Side-chain swaps in a minibinder against THEM4

The target is the bacterial acyl-coenzyme A thioesterase THEM4.

Target sequence: MDYKFITGDNLEISSPGWSEGTVLQDIYPDSSFVSGVENPQSMKMVPVIRDQKIYAKYIFEKRFEGGPGLVHGGILSTVLDEMMGYATVTHNLWCVTANLEVNYRSPCPVEEEFELSAWVKEIDGKKVYTESIIFSGEEVHVESSGLFINLGQARAQTFFIPDKNYP

Starting binder sequence, 63 residues: MLRIRITNNRDGAAREYDLTEVLRQSRRMRRFAKRNGLDPDDAEAVLAGLRRAMPGFTIERID

Structure prediction before any mutation:
Amino acid sequence: MDYKFITGDNLEISSPGWSEGTVLQDIYPDSSFVSGVENPQSMKMVPVIRDQKIYAKYIFEKRFEGGPGLVHGGILSTVLDEMMGYATVTHNLWCVTANLEVNYRSPCPVEEEFELSAWVKEIDGKKVYTESIIFSGEEVHVESSGLFINLGQARAQTFFIPDKNYP
Amino acid sequence: MLRIRITNNRDGAAREYDLTEVLRQSRRMRRFAKRNGLDPDDAEAVLAGLRRAMPGFTIERID
């Protein structure tokens, strides 16, 4: 799949260290707005490994409406940011978002199913460049690129940290 | 006790964990295990499962 955010000179660095179909939801904090299972307001998205990338299917509920009948652009941005964050965590990195660029190509109606994918494009020292999409069939609805800053490897797999050290 | 070292094969970065303690103390690790078909009360099964789920990592028992 070749999108405008993907340059021809930089081959994508997918998550090749993870088996197809691995369910990743719990590698992010329980309180995540997007995927957290213990946040009552969470979207409850379930990221998995597909084709060495982060993948999810999701039906955006009406509560995420921005313009009439359409998913709020901010919600779409939030989802793509977390999907790219999952991509960085599967590379054993602890990152924070430094820059997020989102192109809203087509509206996403609420209560319709979309597919999402995210991947690491390039790692350059502490800088981790990611890309992501929201699509339906062959139509790309939203594209995003992210710059993440690696803060250190000590926290890359937070579910390995005992609860006594993580409330 | 089941101590492990997880090494990322791409860059050699490694971290050590007490898997028995993690499984005792982390709701997130326990849910991850369950969602991926692993018994979270069986640290040896979880170790084997992690090796299968994360083939780009070397996971060594070090205790």
């Amino acid at each position: 799949m070749d999108y405008k955010f993907i340059t021809g000179d930089n081959l994508e660095i997918s998550s090749p260290g993870w088996s197809e179909g691995t369910v990743l939801q719990d590698i992010y904090p329980d309180s995540s707005f997007v995927s957290g299972v213990e946040n009552p307001q969470s979207m409850k998205m379930v990221p998995v490994i597909r084709d060495q990338k982060i993948y999810a299917k999701y039906i955006f509920e009406k509560r995420f409406e921005g313009g009439p009948g359409l998913v709020h652009g901010g919600i779409l941005s939030t989802v793509l940011d977390e999907m790219m964050g999952y991509a960085t965590v599967t590379h054993n990195l602890w990152c924070v978002t430094a820059n997020l660029e989102v192109n809203y190509r087509s509206p996403c109606p609420v209560e319709e199913e979309f597919e999402l994918s995210a991947w690491v494009k390039e790692i350059d020292g502490k800088k981790v460049y990611t890309e992501s999409i929201i699509f339906s069939g062959e139509e790309v609805h939203v594209e995003s690129s992210g710059l993440f800053i690696n803060l250190g490897q000590a926290r890359a797999q937070t579910f390995f940290i005992p609860d006594k050290n993580y409330p | 006790m089941l101590r492990i070292r997880i090494t990322n094969n791409r860059d050699g970065a490694a971290r050590e964990y007490d898997l028995t303690e993690v499984l005792r103390q982390s709701r997130r690790m326990r849910r991850f295990a369950k969602r991926n078909g692993l018994d979270p009360d069986d640290a040896e099964a979880v170790l084997a499962g992690l090796r299968r789920a994360m083939p780009g990592f070397t996971i060594e028992r070090i205790d």

Nothing here has been tested at the bench: the structures and all changes in binding are computer predictions.

The first variant swaps the binder's glutamine 25 to arginine, and predicted affinity stays about level with that of the starting design, which serves as the parent until a variant beats it. Gln25, in the first helix, rests against the target's Pro162 and shares a backbone hydrogen bond with its Asp163. Arginine keeps the proline contact and reaches the target's Tyr166, but the hydrogen bond is lost. Gain and loss may cancel, and the swap is not kept.

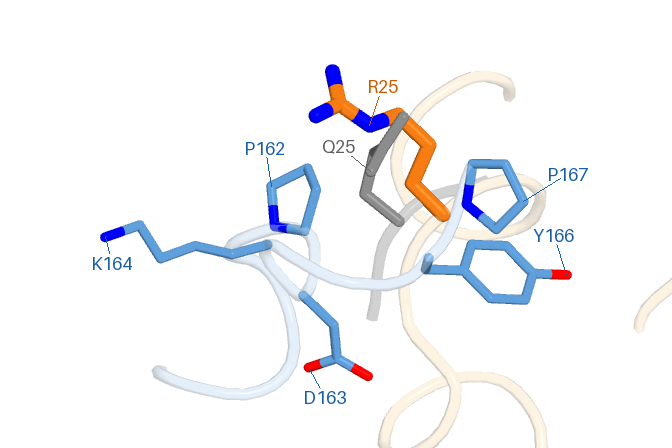
Glutamine 25 to arginine beside target Pro162, Asp163 and Tyr166, with the old side chain gray, the new one orange and target residues blue. In every panel, a dashed line is a polar contact in that particular model; a bond that most other predictions lack is treated as absent in the text.

Changing glutamine 25 to glutamate also leaves predicted binding much the same. Glutamate gives up both of glutamine's contacts and only grazes the target's Asp163, while the binder's Phe32 loses touch with target Phe159. Since either charge is tolerated, position 25 seems to contribute little. The parent stands.

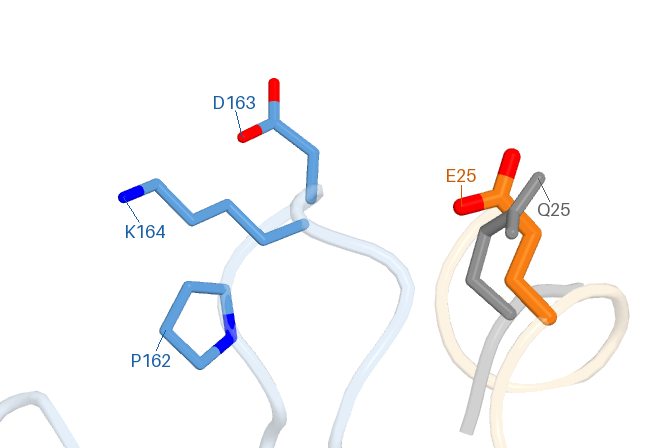
Glutamine 25 to glutamate, shown with target Pro162, Asp163 and Lys164.

Swapping glutamate 21 to asparagine, in the same helix, has no appreciable effect on predicted affinity. Neither side chain makes a lasting contact with the target, and the binder's Gln25 slips off target Pro162 at no evident cost. Glu21 stays in the parent.

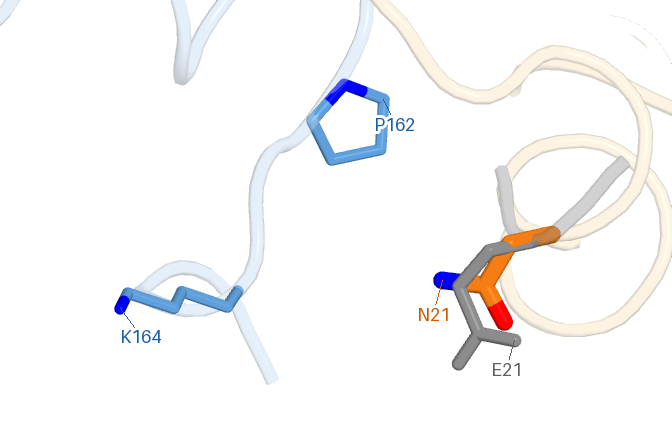
Glutamate 21 to asparagine, with target Pro162 and Lys164.

The swap of aspartate 11 to asparagine is predicted to diminish binding. Asp11 lies in the loop between the binder's first two strands and has no steady partner on the target, yet the variant cannot be docked with confidence. The contacts offer no explanation, though the carboxylate might help to shape the loop. Aspartate is retained.

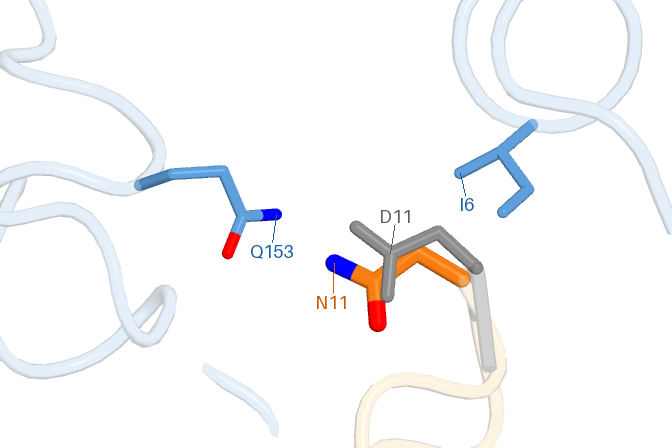
Aspartate 11 to asparagine, drawn with target Ile6 and Gln153.

With arginine 27 changed to asparagine, the variant scores about even with the parent. Arg27, in the second helix, forms salt bridges with the target's Glu38 and Asp163, and its backbone hydrogen-bonds to Asp163. Asparagine holds none of these, and the binder's Phe32 again leaves target Phe159. Salt bridges exposed to water often yield little net energy, which may be the case here. The parent is unchanged.

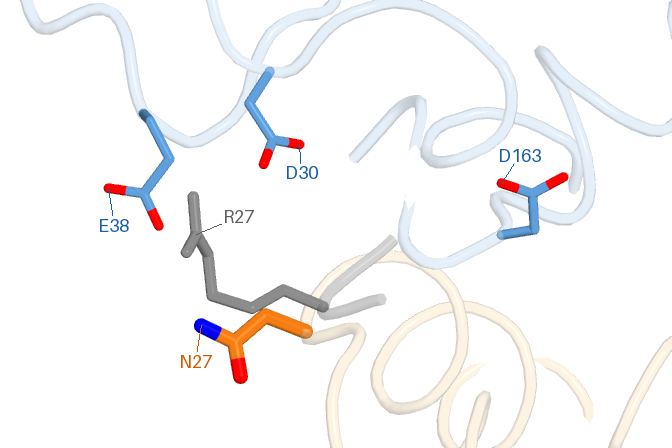
Arginine 27 to asparagine, alongside target Asp30, Glu38 and Asp163.

Replacing asparagine 8 with phenylalanine is expected to enhance affinity. Asn8, on the first strand, makes one hydrogen bond to the backbone of the target's His91. The phenyl ring instead lies against both His91 and Asn92, and the binder's Ala53 gains a hydrogen bond to target Ser19. Covering this surface with a ring is probably worth more than a polar bond that water can replace. This variant becomes the parent.

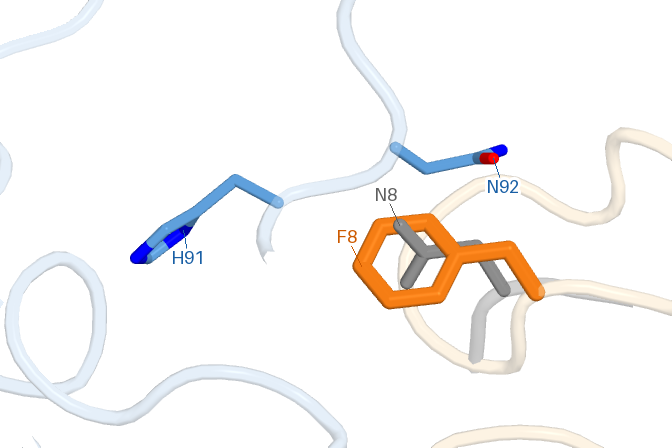
Asparagine 8 to phenylalanine, next to target His91 and Asn92.

Predicted affinity decreases when phenylalanine 32 is swapped to methionine. In the parent, this ring projects from the second helix onto the target's Trp18 and Thr22. Methionine leaves both and lies against Asp26, Ile27 and Phe159 instead. A slim, flexible chain seems a poor substitute for a broad aromatic face beside the tryptophan, even though it finds other neighbors. Phe32 is kept.

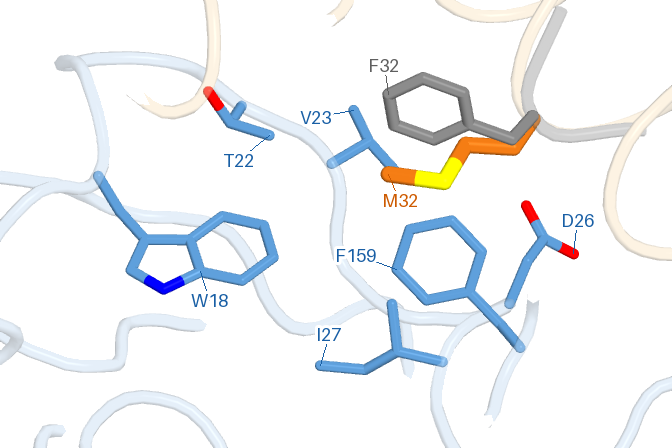
Phenylalanine 32 to methionine among target Trp18, Thr22, Asp26, Ile27 and Phe159.

The variant carrying arginine 31 to valine scores far below the parent. From the second helix, Arg31 forms salt bridges with three target carboxylates, Asp26, Asp30 and Glu38, and leans on Val37. With valine, the model finds no reliable binding arrangement. A short, neutral side chain would leave this acidic cluster without its central positive charge, and valine is also a poor helix former. Arg31 stays, and it evidently matters more in the model than Arg27, although both make salt bridges.

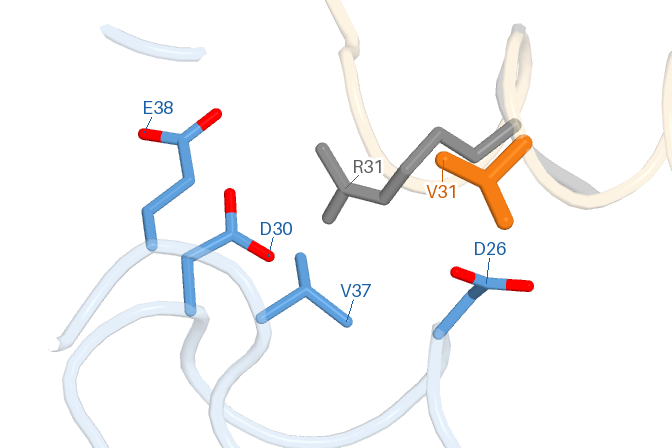
Arginine 31 to valine, with the variant overlaid on the parent's pose beside target Asp26, Asp30, Val37 and Glu38.

Swapping valine 22 to isoleucine makes little difference to predicted binding. Val22, in the first helix, has no persistent target contact in this parent, and isoleucine's extra carbon reaches the target's Phe160. Meanwhile the binder's Phe57 loses contact with target Trp18. The added packing brings no net benefit, so valine remains.

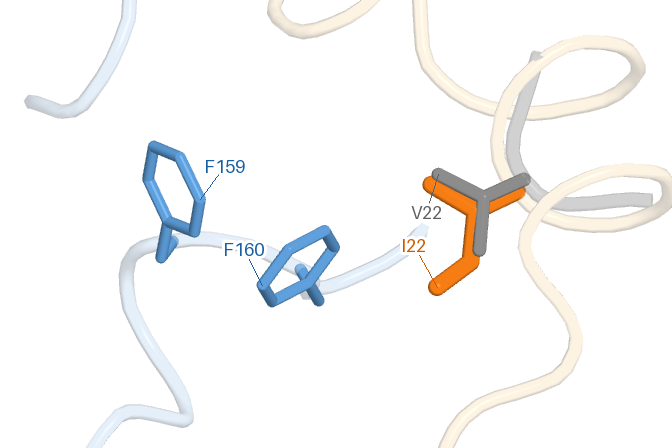
Valine 22 to isoleucine, with target Phe159 and Phe160.

Changing methionine 54 to leucine is expected to reduce affinity. Met54, in the loop after the third helix, sits against the target's Trp18. Leucine keeps that contact and adds Phe160, while the binder's Phe57 comes away from Trp18. The same loss was harmless in the Ile22 variant, so the contacts alone do not account for the result. Perhaps a branched chain fits this space less well, and the parent keeps methionine.

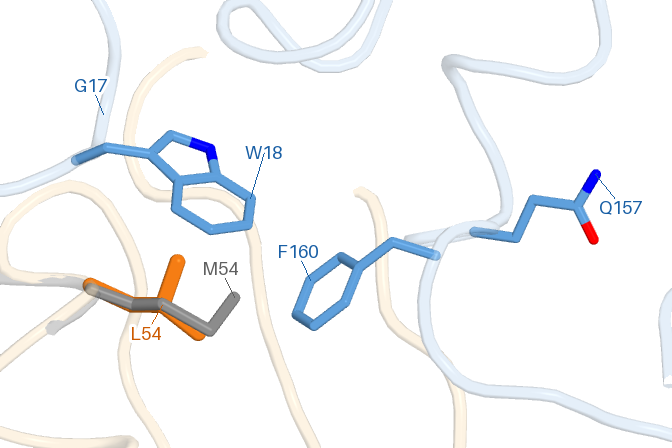
Methionine 54 to leucine, shown with target Gly17, Trp18, Gln157 and Phe160.

The swap of alanine 53 to isoleucine is predicted to boost binding. Ala53, at the end of the third helix, makes two hydrogen bonds to the target's Ser19 through its backbone. Isoleucine preserves only the one joining the two backbones, and the binder's Pro55 loses its contact with Ser19. These changes do not explain the gain, although a larger nonpolar group could help shield the target's nearby Trp18 and Thr22 from water. Ile53 joins Phe8 in the new parent.

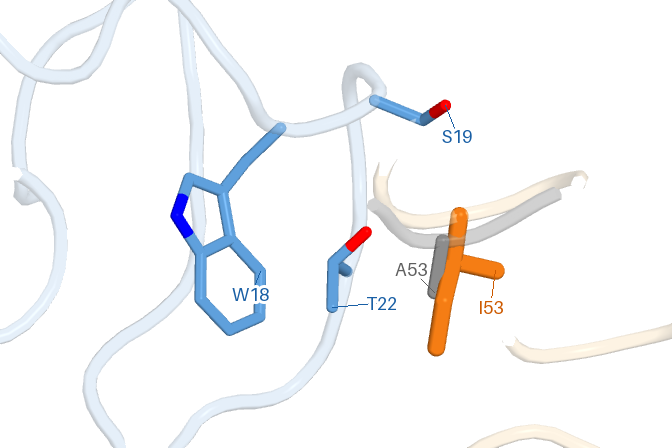
Alanine 53 to isoleucine, beside target Trp18, Ser19 and Thr22.

When phenylalanine 32 is changed to leucine, predicted affinity decreases sharply. The ring in this parent touches the target's Trp18, Thr22, Ile27 and Phe160, whereas leucine meets only Asp26, and the whole binder shifts. Its Phe8 leaves target His91 and Asn92, and its Arg10 loses a hydrogen bond to His91. New contacts with the target's Gln153, Ile161 and Pro162 do not compensate. Both aliphatic replacements at position 32 lose Trp18 and Thr22, which suggests that the ring seats the binder there, and Phe32 is again retained.

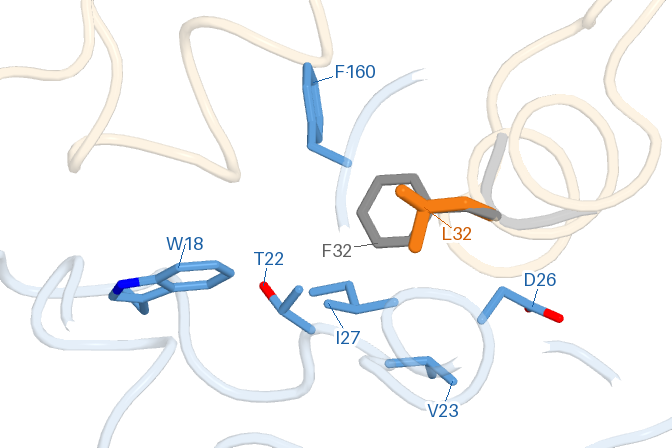
Phenylalanine 32 to leucine amid target Trp18, Thr22, Asp26, Ile27 and Phe160.

The variant with proline 55 swapped to threonine scores above the parent. Pro55, in the loop leading to the third strand, rests on the target's Gly17 and Trp18. Threonine forms a backbone hydrogen bond with Gly17 and touches Ser19, and the binder's Ile53 now settles onto target Trp18 and Thr22. Unlike proline, threonine has a backbone NH and more freedom to turn, which may let the loop fit more closely. That appears to outweigh the contacts lost between binder Val22, Phe32 and Arg52 and target Pro162, Phe160 and Ser19, respectively. Thr55 is carried forward.

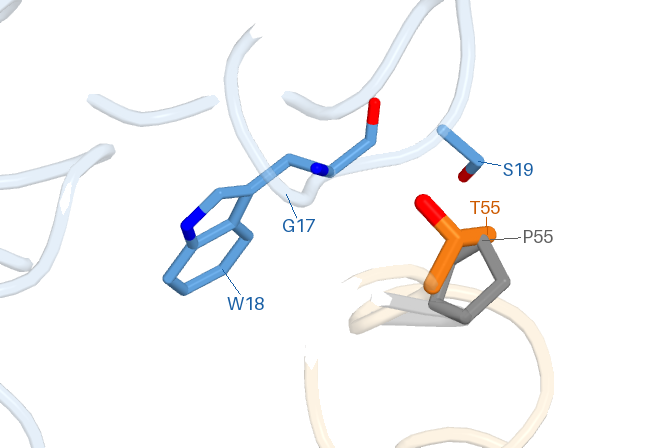
Proline 55 to threonine, alongside target Gly17, Trp18 and Ser19.

Exchanging serine 26 for phenylalanine leaves predicted affinity essentially where it was. Ser26, between the first two helices, just brushes the target's Pro162. The ring spreads over Pro162, Asp163 and Pro167, and the binder's Asp11 and Arg28 gain hydrogen bonds to target Gln153 and Pro167, respectively. This tail of the target may be too mobile to reward extra contact. Serine stays.

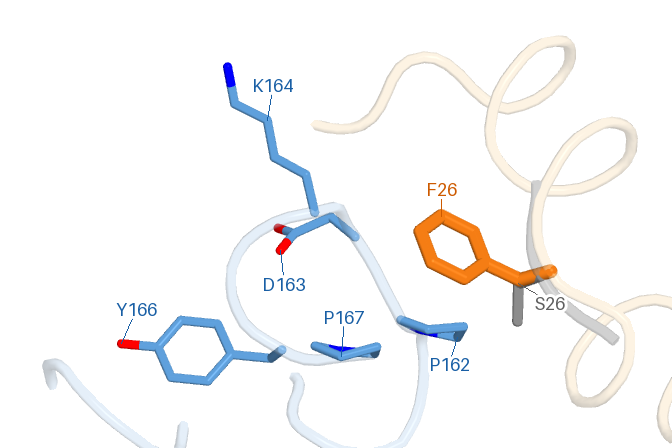
Serine 26 to phenylalanine, with target Pro162, Asp163 and Pro167.

Swapping phenylalanine 57 to asparagine is predicted to diminish binding. Phe57, on the third strand, lies against the target's Trp18 and Asn92. Asparagine hydrogen-bonds to Asn92 but abandons the tryptophan. The binder's Tyr17 and Val22 pick up target Phe160, and its Gln25 picks up Pro162, without making good the loss. As at position 8, a ring seems to serve better than a small amide, and Phe57 is kept.

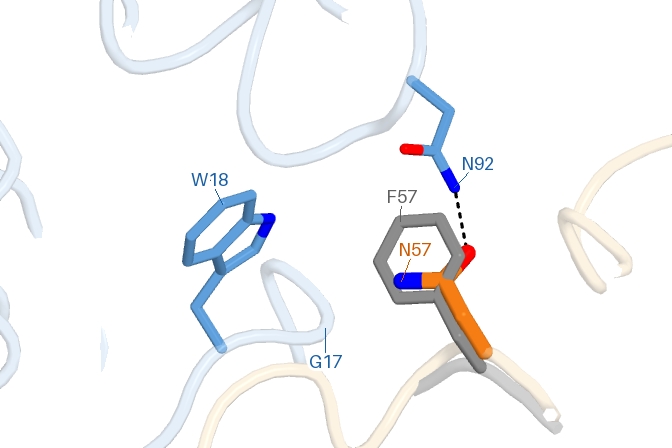
Phenylalanine 57 to asparagine, near target Gly17, Trp18 and Asn92.

Predicted affinity increases with the swap of glutamate 21 to valine. Glu21 only skims the target's Lys164, and valine has no stable target contact, so the effect is probably indirect. The binder's Tyr17 moves from target Ile161 to Phe160, its Val22 also meets Phe160, and its Arg15 trades a salt bridge with Asp163 for contact with Ala156. Asparagine removed the same charge in an earlier parent without benefit, so valine's shape or nonpolar character may be what counts. This variant becomes the parent.

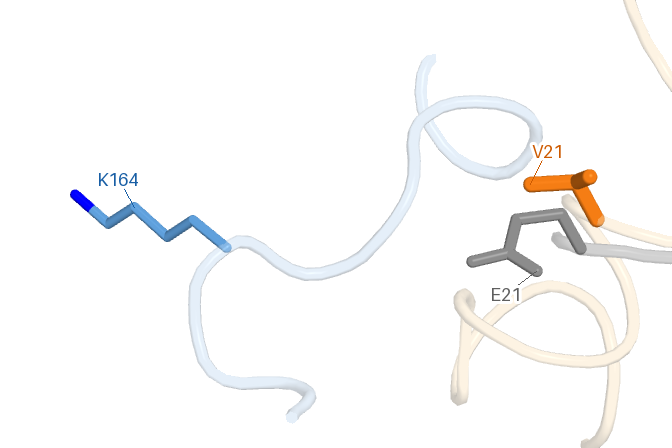
Glutamate 21 to valine, drawn with target Lys164.

With arginine 28 changed to leucine, the variant scores below the parent. From the second helix, Arg28 hydrogen-bonds to the backbone of the target's Asp26, Ile27, Tyr28 and Thr158, and to the Thr158 side chain. Leucine still lies against Asp30, Thr158 and Phe159 and adds Asp26, but its side chain cannot donate a hydrogen bond. The binder's Arg27 also loses its salt bridge with target Glu38, and its Phe57 leaves Gln157. The arginine's polar network appears to be worth more than packing alone, so Arg28 stays.

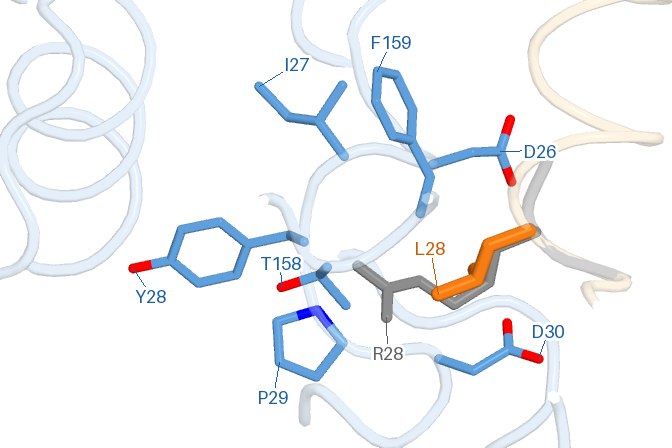
Arginine 28 to leucine among target Asp26, Ile27, Tyr28, Asp30, Thr158 and Phe159.

The best design is therefore the Val21 variant, which combines asparagine 8 to phenylalanine, glutamate 21 to valine, alanine 53 to isoleucine and proline 55 to threonine. It scores far above the starting design, and its interface is modelled with confidence.

Final binder sequence: MLRIRITFNRDGAAREYDLTVVLRQSRRMRRFAKRNGLDPDDAEAVLAGLRRIMTGFTIERID

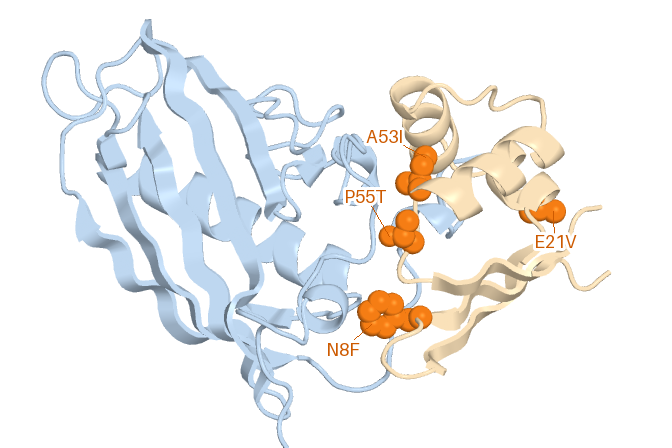
The final complex, with the target pale blue, the binder pale orange and the side chains that differ from the start as orange spheres.

Against this target, the predictions favor nonpolar cover around Trp18 together with well-placed positive charge at the acidic patch. On the binder, that means aromatic rings at 32 and 57, methionine at 54 and isoleucine at 53, all meeting the tryptophan, with threonine at 55 bonding to the neighboring target backbone. A further ring at 8 suits the target's His91 and Asn92. Arginine is favored at 31, facing target Asp26, Asp30 and Glu38, and at 28, where it ties two stretches of target backbone together. Valine at 21 is preferred to glutamate, perhaps because it helps nearby binder residues settle on target Phe160.

The predictions weigh against aliphatic replacements for the binder's Phe32, Arg28 or Arg31, against leucine at 54, and against asparagine at 57 or 11. The swaps tried at 22, 25, 26 and 27 make little predicted difference, so additional contacts with Pro162 and the rest of the target's tail are not in themselves a reason to expect tighter binding.